# Fitting a minibinder to a metal-sensitive transcriptional regulator

This site asks a binder to cover a largely nonpolar helical surface while accommodating the serines and positively charged side chains around it. The target is a metal-sensitive transcriptional regulator from Eubacteriales, and the binder is an 85-residue helical minibinder.

Target sequence: MDSTKRPVIGKYWDRDDLIRRMRRIEGQARGVQAMLDRDEDCKAILTQLAAISGALSQVARVVSACGVVDGIEQAAGPLDPEQIRAILSELNAKGRL

Starting binder: GIEELLIEFFDLFSEAEEEIVETIEESDSIEEVREAVEEALENLEEFIEEYGLSEEIRRVLENAFINFIRFILSQYGEYKEELLQ

Here is the predicted structure of the unmutated complex.
Amino acid sequence: MDSTKRPVIGKYWDRDDLIRRMRRIEGQARGVQAMLDRDEDCKAILTQLAAISGALSQVARVVSACGVVDGIEQAAGPLDPEQIRAILSELNAKGRL
Amino acid sequence: GIEELLIEFFDLFSEAEEEIVETIEESDSIEEVREAVEEALENLEEFIEEYGLSEEIRRVLENAFINFIRFILSQYGEYKEELLQ
């Protein structure tokens, strides 16, 4: 039977935000392709790759945060999704997430 | 409360990432990276004990933390296999 459960991400975080972040990462990767086609030096390419890695880590933190909250909810009972969204949003705005 | 728990837990996340990545970028030593990972896990253990968390919540937090470290290390391929066994 197919899964009809809503994804955990949508419950605690705007799913479209993560999709937009992934689109930016995709654009950065295309930028590296162009740099390679132009024979840009290795330092410039590595700097761009580091930026991609950092952006990917930020997405991973949000995904991890949603998973942690879901796990706590399963262990300790229901949590207020609106309260959790506010907490995660504040952490993200302060660079913690 | 849950707010403080989450805030402090994700501060540990951020601190661990910063230390591990900095060590990887500044050191050629696998032993120093292993030490940074071990220190991050010790900090998590102290946090869990300070809050007196149930075994079930402890497992959730430990799994998430370890999986996040594995994700960080996977971006530096060679360290993943040696550190994660």

Every structure and outcome here is computed rather than measured, with each effect inferred by comparing predicted interfaces. Mutations always refer to the binder, and each variant is made from and judged against the working design, the best one so far.

## 1. Phe68Leu

Following Phe68Leu, the complex shows improved predicted binding. In binder helix 3, phenylalanine lies against target Arg61, whereas leucine meets target Ser64, and binder Phe13 takes up contact with that arginine. The smaller side chain may fit more easily here. This becomes the working design.

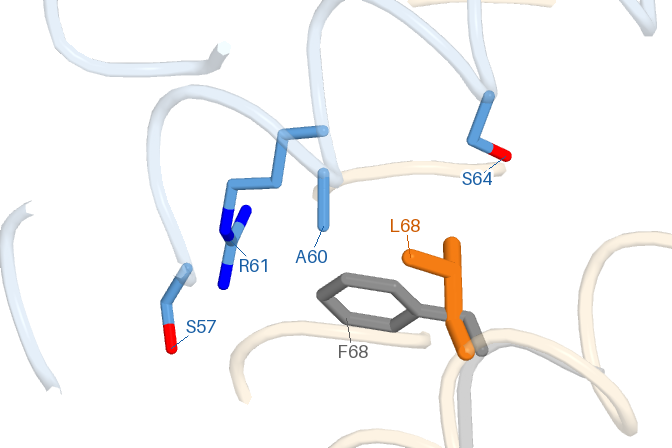
Phe68Leu near target Ser57, Ala60, Arg61 and Ser64, with the old side chain gray, the new one orange and target residues blue. Dashes in these pictures mark polar contacts in a single prediction; only those that persist from model to model count as bonds in the text.

## 2. Ser14Ala, Glu15Asp

Ser14Ala with Glu15Asp seems to do little to modelled binding. In helix 1, position 14 trades a hydrogen bond to target Arg61 for contact with target Arg96, which also forms a salt bridge with the new aspartate. Gains and losses may cancel, and the working design stands.

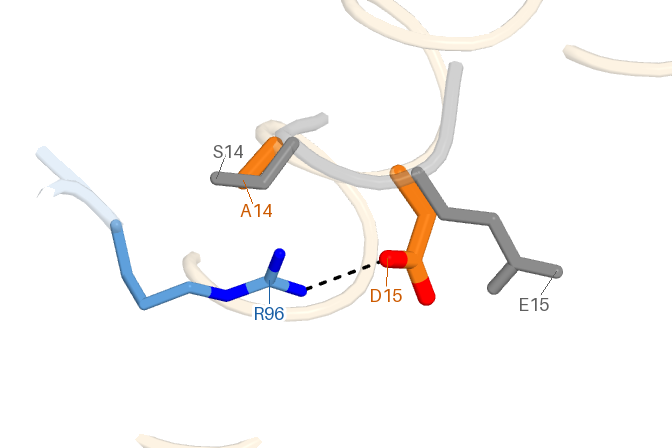
Ser14Ala and Glu15Asp beside target Arg96, with the old binder overlaid on the new pose.

## 3. Ile7Tyr, Phe9Ile, Glu56Tyr, Val60Ser

Carrying Ile7Tyr, Phe9Ile, Glu56Tyr and Val60Ser, the modelled complex appears far less stable. The original residues cover target Leu91, Val68, Ala75 and Gly71. Disturbing that nonpolar coverage is a plausible cause, but the variant cannot be placed reliably, so its contacts are unknown.

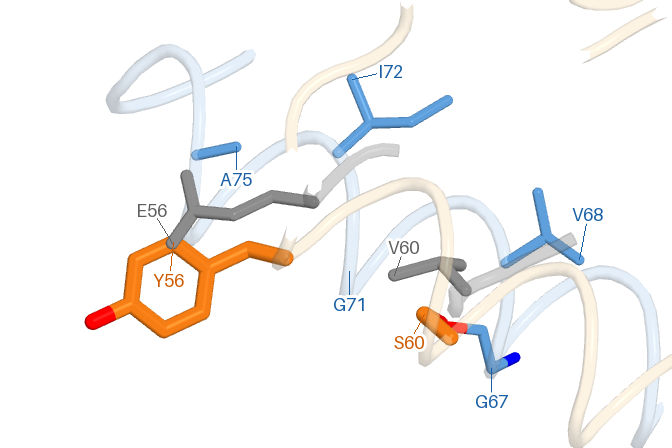
Val60Ser and Glu56Tyr near target Val68, Gly71, Ile72 and Ala75.

## 4. Phe13Arg, Ser14Ala

Versus the working design, Phe13Arg with Ser14Ala is predicted to bind better. Both helix 1 positions leave target Arg61 as the pose shifts. The new arginine hydrogen-bonds to the backbone of target Leu97, and the alanine rests against target Arg96. Since Ser14Ala brings no gain in variant 2, the arginine is the likelier contributor, though it is not tested alone. Both are kept.

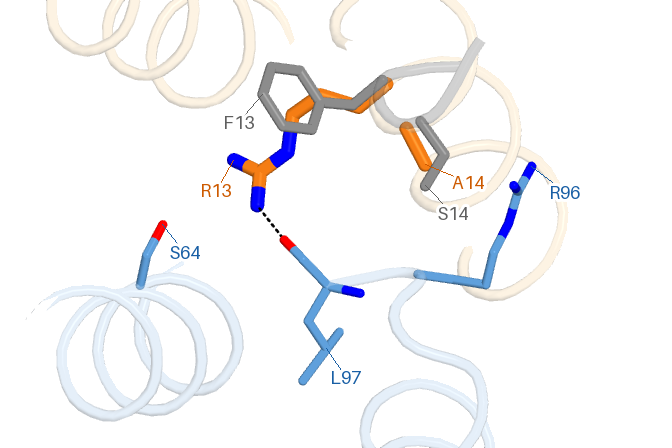
Phe13Arg and Ser14Ala near target Ser64, Arg96 and Leu97, with the old binder overlaid on the new pose.

## 5. Glu56Trp, Leu68Asp

The predicted affinity of the Glu56Trp and Leu68Asp variant comes out far behind. Tryptophan meets target Ala75 just as glutamate does, while aspartate loses leucine's light contact with target Arg61. Binder Arg13 also switches from target Leu97 to Ser64. An unpaired charge near the interface may be costly, but the mutations are not separated.

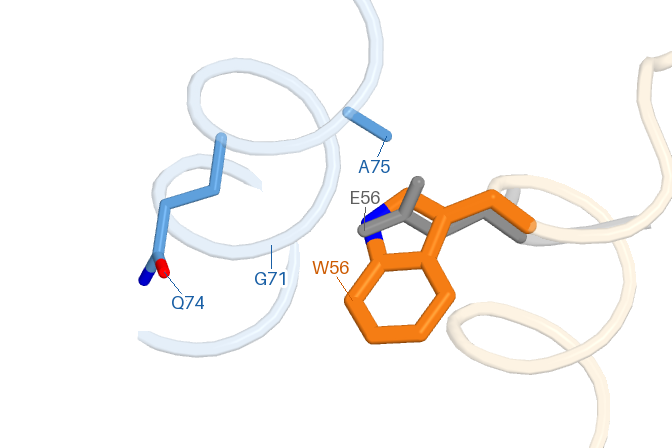
Glu56Trp near target Gly71, Gln74 and Ala75.

## 6. Asp11Glu

Following Asp11Glu, computed binding is essentially unchanged. The longer helix 1 side chain keeps the salt bridge to target Arg96, adds one to target Lys94 and reaches target Leu91. Losing a backbone hydrogen bond to the arginine may offset these gains. The working design retains aspartate.

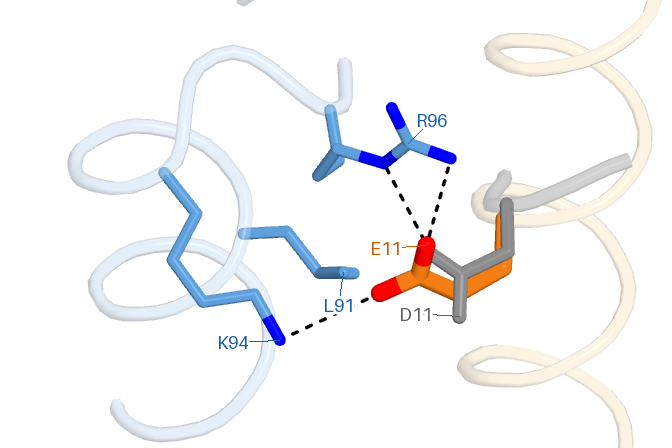
Asp11Glu beside target Leu91, Lys94 and Arg96.

## 7. Glu3Pro, Tyr79Glu

Glu3Pro with Tyr79Glu seems to help predicted binding. Proline, often tolerated in a helix's first turn, stays against target Gln83 but leaves target Ile87. Position 79, in helix 4, has no lasting target contact either way. Binder Arg13 gains a hydrogen bond to target Ser64, but the mutated residues' own contacts do not explain the improvement. Both carry forward.

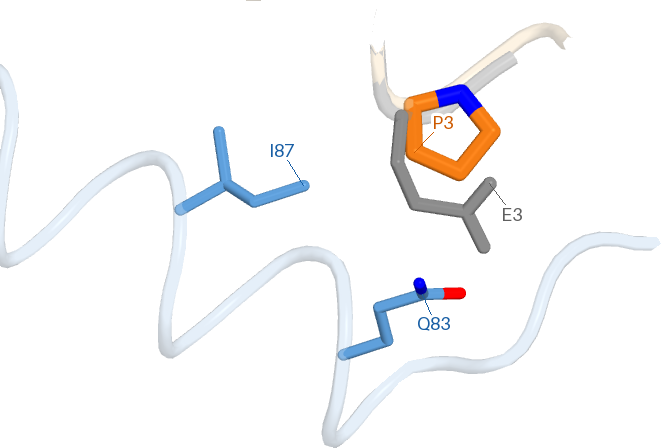
Glu3Pro near target Gln83 and Ile87.

## 8. Pro3Leu, Phe9Met, Ile57Glu, Leu61Trp

With Pro3Leu, Phe9Met, Ile57Glu and Leu61Trp, the modelled complex appears less stable. The new leucine reaches target Ile87 and the tryptophan meets target Ile72, but glutamate loses isoleucine's contact with target Ala75. The pose shifts, bringing binder Arg13 near target Arg61. Lost packing and charge repulsion may both contribute.

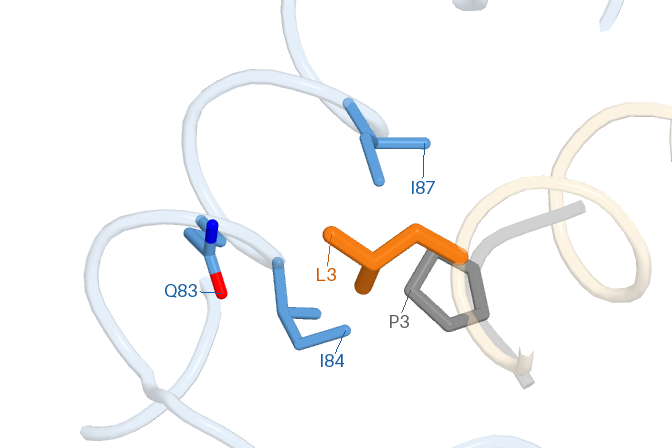
Pro3Leu near target Gln83, Ile84 and Ile87.

## 9. Ile57Phe, Leu68Glu

Ile57Phe with Leu68Glu is predicted to bind about as well as the working design. Position 57 moves from target Ala75 to Ile72 and Ala76, and the glutamate pairs with target Arg61. Losses elsewhere, including binder Val60's contact with target Val68, may balance this. Neither is kept.

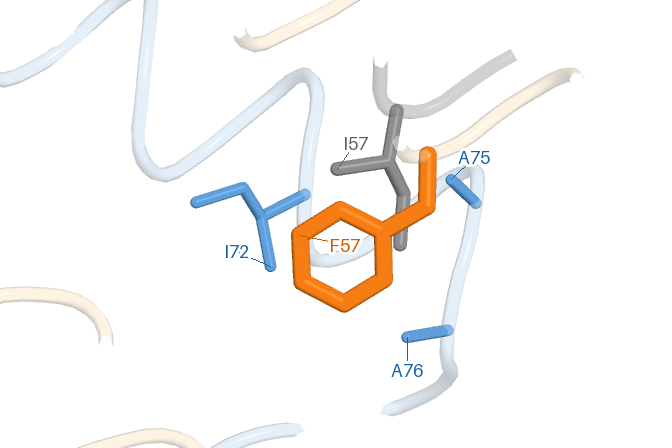
Ile57Phe near target Ile72, Ala75 and Ala76.

## 10. Asp11Glu, Ser27Thr, Tyr51Arg, Gln75Leu

With Asp11Glu, Ser27Thr, Tyr51Arg and Gln75Leu, predicted affinity comes out ahead. The glutamate again reaches target Leu91, while positions 27 and 51 stay off the interface. Position 75 gives up a hydrogen bond to target Ser53, and nearby binder Leu68 and Phe71 gain target Ala60 and Leu56, respectively. As Asp11Glu alone is neutral in variant 6, better seating of helix 3 is a plausible explanation. All four enter the working design.

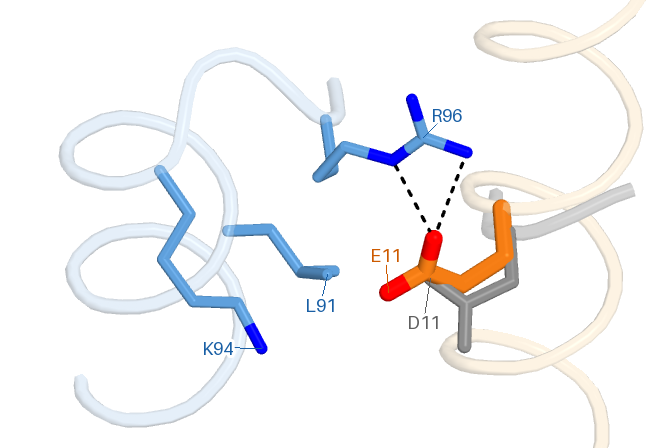
Asp11Glu with target Leu91, Lys94 and Arg96.

## 11. Glu15Asp, Glu56Ala

Following Glu15Asp and Glu56Ala, predicted binding stays about level. Either acid at position 15 pairs with target Arg96, and alanine preserves the contact with target Ala75, suggesting that position 56 needs no charge. Neither is adopted.

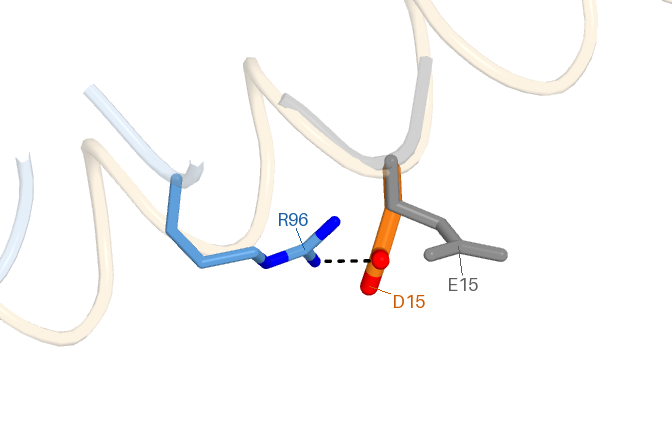
Glu15Asp beside target Arg96.

## 12. Pro3Leu, Phe10Trp, Ala64Tyr, Phe71Met

Combining Pro3Leu, Phe10Trp, Ala64Tyr and Phe71Met seems to hurt modelled binding severely. Tryptophan loses phenylalanine's contact with target Leu88, methionine leaves target Leu56 and Ala60, and tyrosine adds bulk against target Ser64 and Val68. Disrupted fit along both binding helices could explain the large drop.

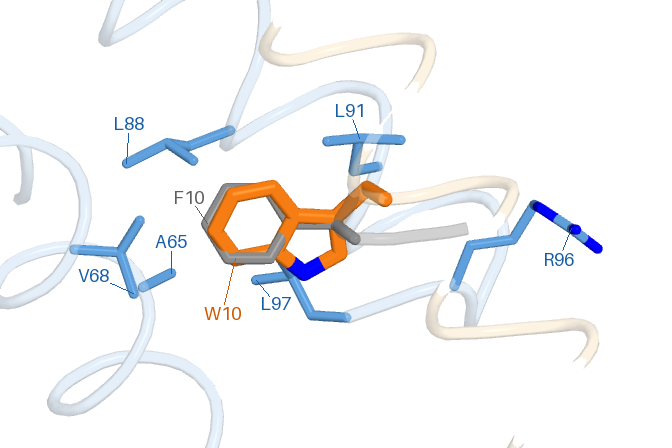
Phe10Trp among target Ala65, Val68, Leu88, Leu91 and Leu97.

## 13. Glu15Asp

Carrying Glu15Asp alone, the modelled complex appears about as stable as the working design. The salt bridge to target Arg96 survives, probably because a flexible arginine can meet either length of acid. Glutamate stays.

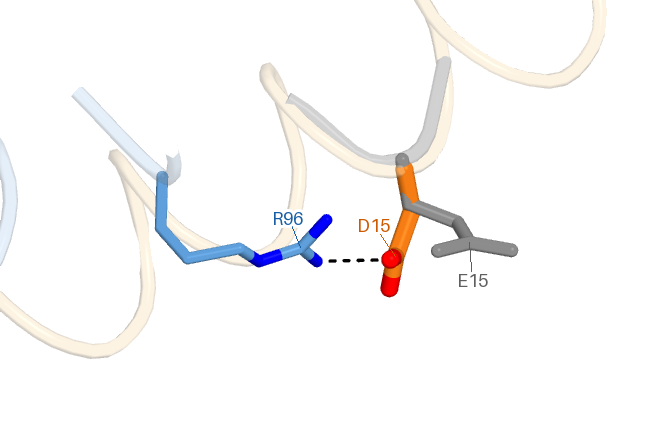
Glu15Asp with target Arg96.

## 14. Asp28Gly, Ala64Gly

Asp28Gly with Ala64Gly is expected to bind about equally well. Position 28 lies in a loop off the interface, and position 64 only grazes target Ser64 and Val68 with or without its methyl group. There seems little to lose at either, and the working design stands.

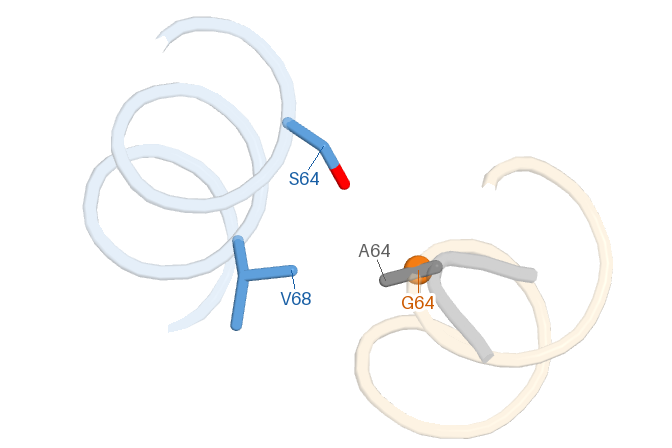
Ala64Gly opposite target Ser64 and Val68.

## 15. Pro3Tyr, Phe10Trp, Glu18Tyr, Phe71Ile

The computed affinity with Pro3Tyr, Phe10Trp, Glu18Tyr and Phe71Ile comes out behind. The larger rings at positions 3 and 10 reach more of the target, including its Ile87. However, position 18 loses its salt bridge to target Arg96, and position 71 lets go of target Leu56, Ser57 and Ala60. Those losses may outweigh the added packing.

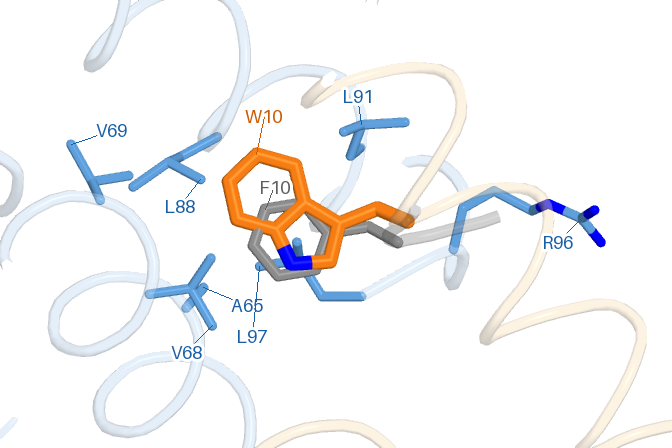
Phe10Trp among target Ala65, Val68, Val69, Leu88, Leu91 and Leu97.

## 16. Glu11Asp, Ala64Phe

Following Glu11Asp and Ala64Phe, the complex shows impaired predicted binding. Aspartate keeps the salt bridge to target Arg96 but leaves target Leu91, while phenylalanine presses against target Ser64, Gly67 and Val68. Because the two acids are interchangeable in variant 6, crowding by the ring is the likelier cause.

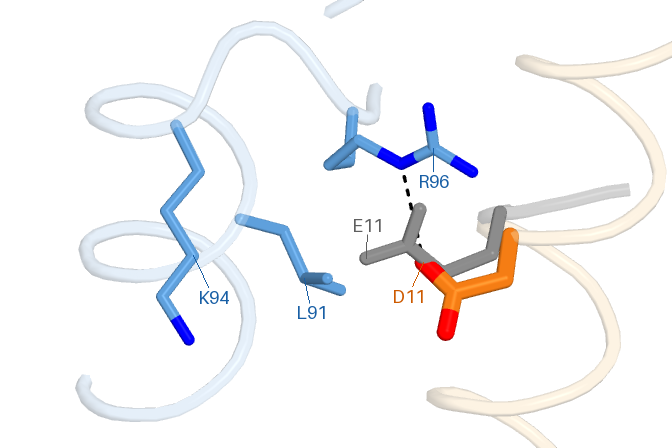
Glu11Asp beside target Leu91, Lys94 and Arg96.

## 17. Ile7Tyr, Arg13Leu, Ala14Trp, Glu17Pro

Together, Ile7Tyr, Arg13Leu, Ala14Trp and Glu17Pro seem to hurt predicted binding. Tyrosine adds hydrogen bonds to target Glu90 and Lys94, but leucine cannot replace arginine's bonds to target Ser64 and Leu97. Proline removes the salt bridge to target Arg61 and, this deep into helix 1, may distort the backbone.

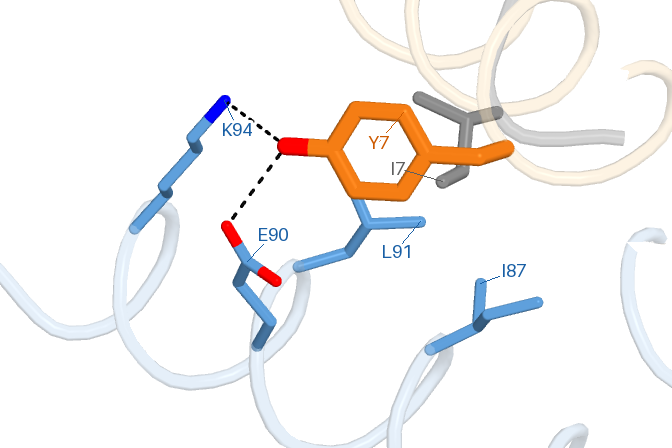
Ile7Tyr near target Ile87, Glu90, Leu91 and Lys94.

## 18. Ala14Leu, Glu15Gln, Leu61Trp, Leu68Glu

Carrying Ala14Leu, Glu15Gln, Leu61Trp and Leu68Glu, the modelled complex appears far less stable. Binder positions 15 and 18 both lose their salt bridges to target Arg96. The new glutamate gives up leucine's packing against target Ala60 and Arg61 without forming the ion pair seen in variant 9. Either loss could matter, and tryptophan's firmer contact with target Ile72 apparently cannot compensate.

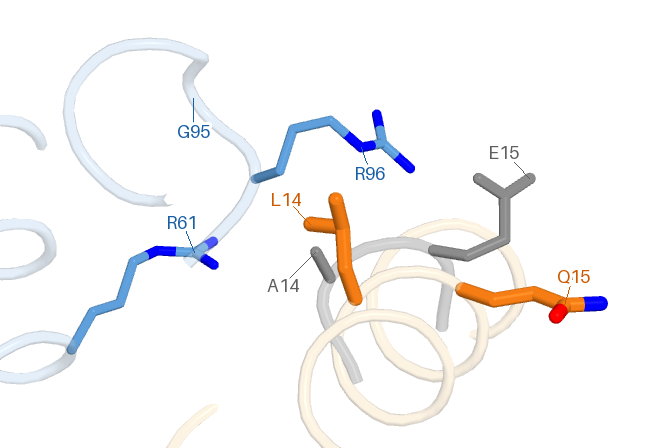
Ala14Leu and Glu15Gln near target Arg61, Gly95 and Arg96.

## 19. Leu83Ile

Versus the working design, Leu83Ile is predicted to bind about equally well. Neither side chain at this helix 4 position engages the target consistently, and leucine stays.

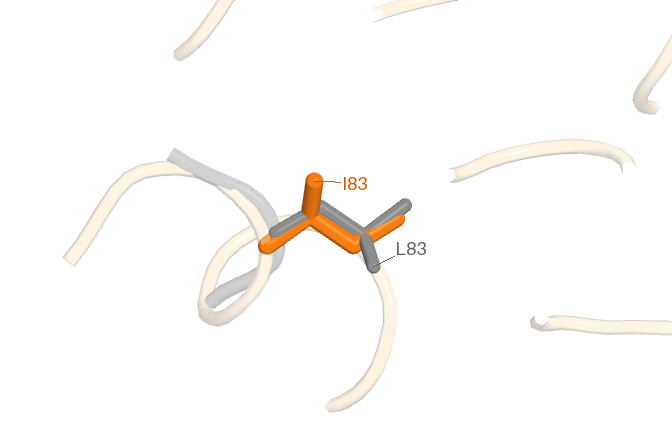
Leu83Ile, with no target residue near enough to draw.

## What this target wants from a binder

The best design is variant 10, predicted to bind far better than the start, with a confidently modelled interface. It carries Glu3Pro, Asp11Glu, Phe13Arg, Ser14Ala, Ser27Thr, Tyr51Arg, Phe68Leu, Gln75Leu and Tyr79Glu.

Final binder: GIPELLIEFFELRAEAEEEIVETIEETDSIEEVREAVEEALENLEEFIEERGLSEEIRRVLENAFINLIRFILSLYGEEKEELLQ

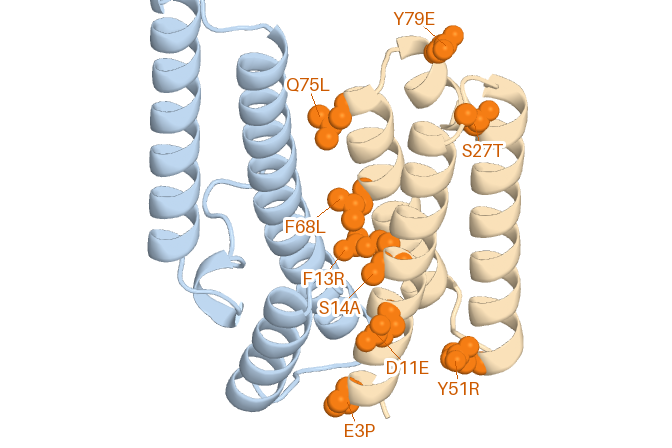
The final complex, with the target pale blue, the binder pale orange and side chains that differ from the start as orange spheres.

The predictions favor a nonpolar face built from helices 1 and 3. Binder Phe10 sits among target Ala65, Val68, Leu88, Leu91 and Leu97, while binder Ile2, Ile57 and Val60 gather around target Ile72. Binder Leu68 and Phe71 cover the patch around target Ala60. Leucine over phenylalanine at position 68 is the only gain traced to a single mutation.

Around that face, the predictions favor acids at binder positions 11, 15 and 18 for target Arg96, and at position 17 for target Arg61. Either acid serves at 11 and 15. Arginine at position 13 supplies hydrogen bonds to target Ser64 and the target's Leu97 backbone.

They disfavor aromatic bulk at binder position 64, an unpaired acid at 68, replacing the phenylalanines at 10 and 71, and removing helix 1's salt bridges. These cautions all come from combined mutations, so the cost of each remains an inference.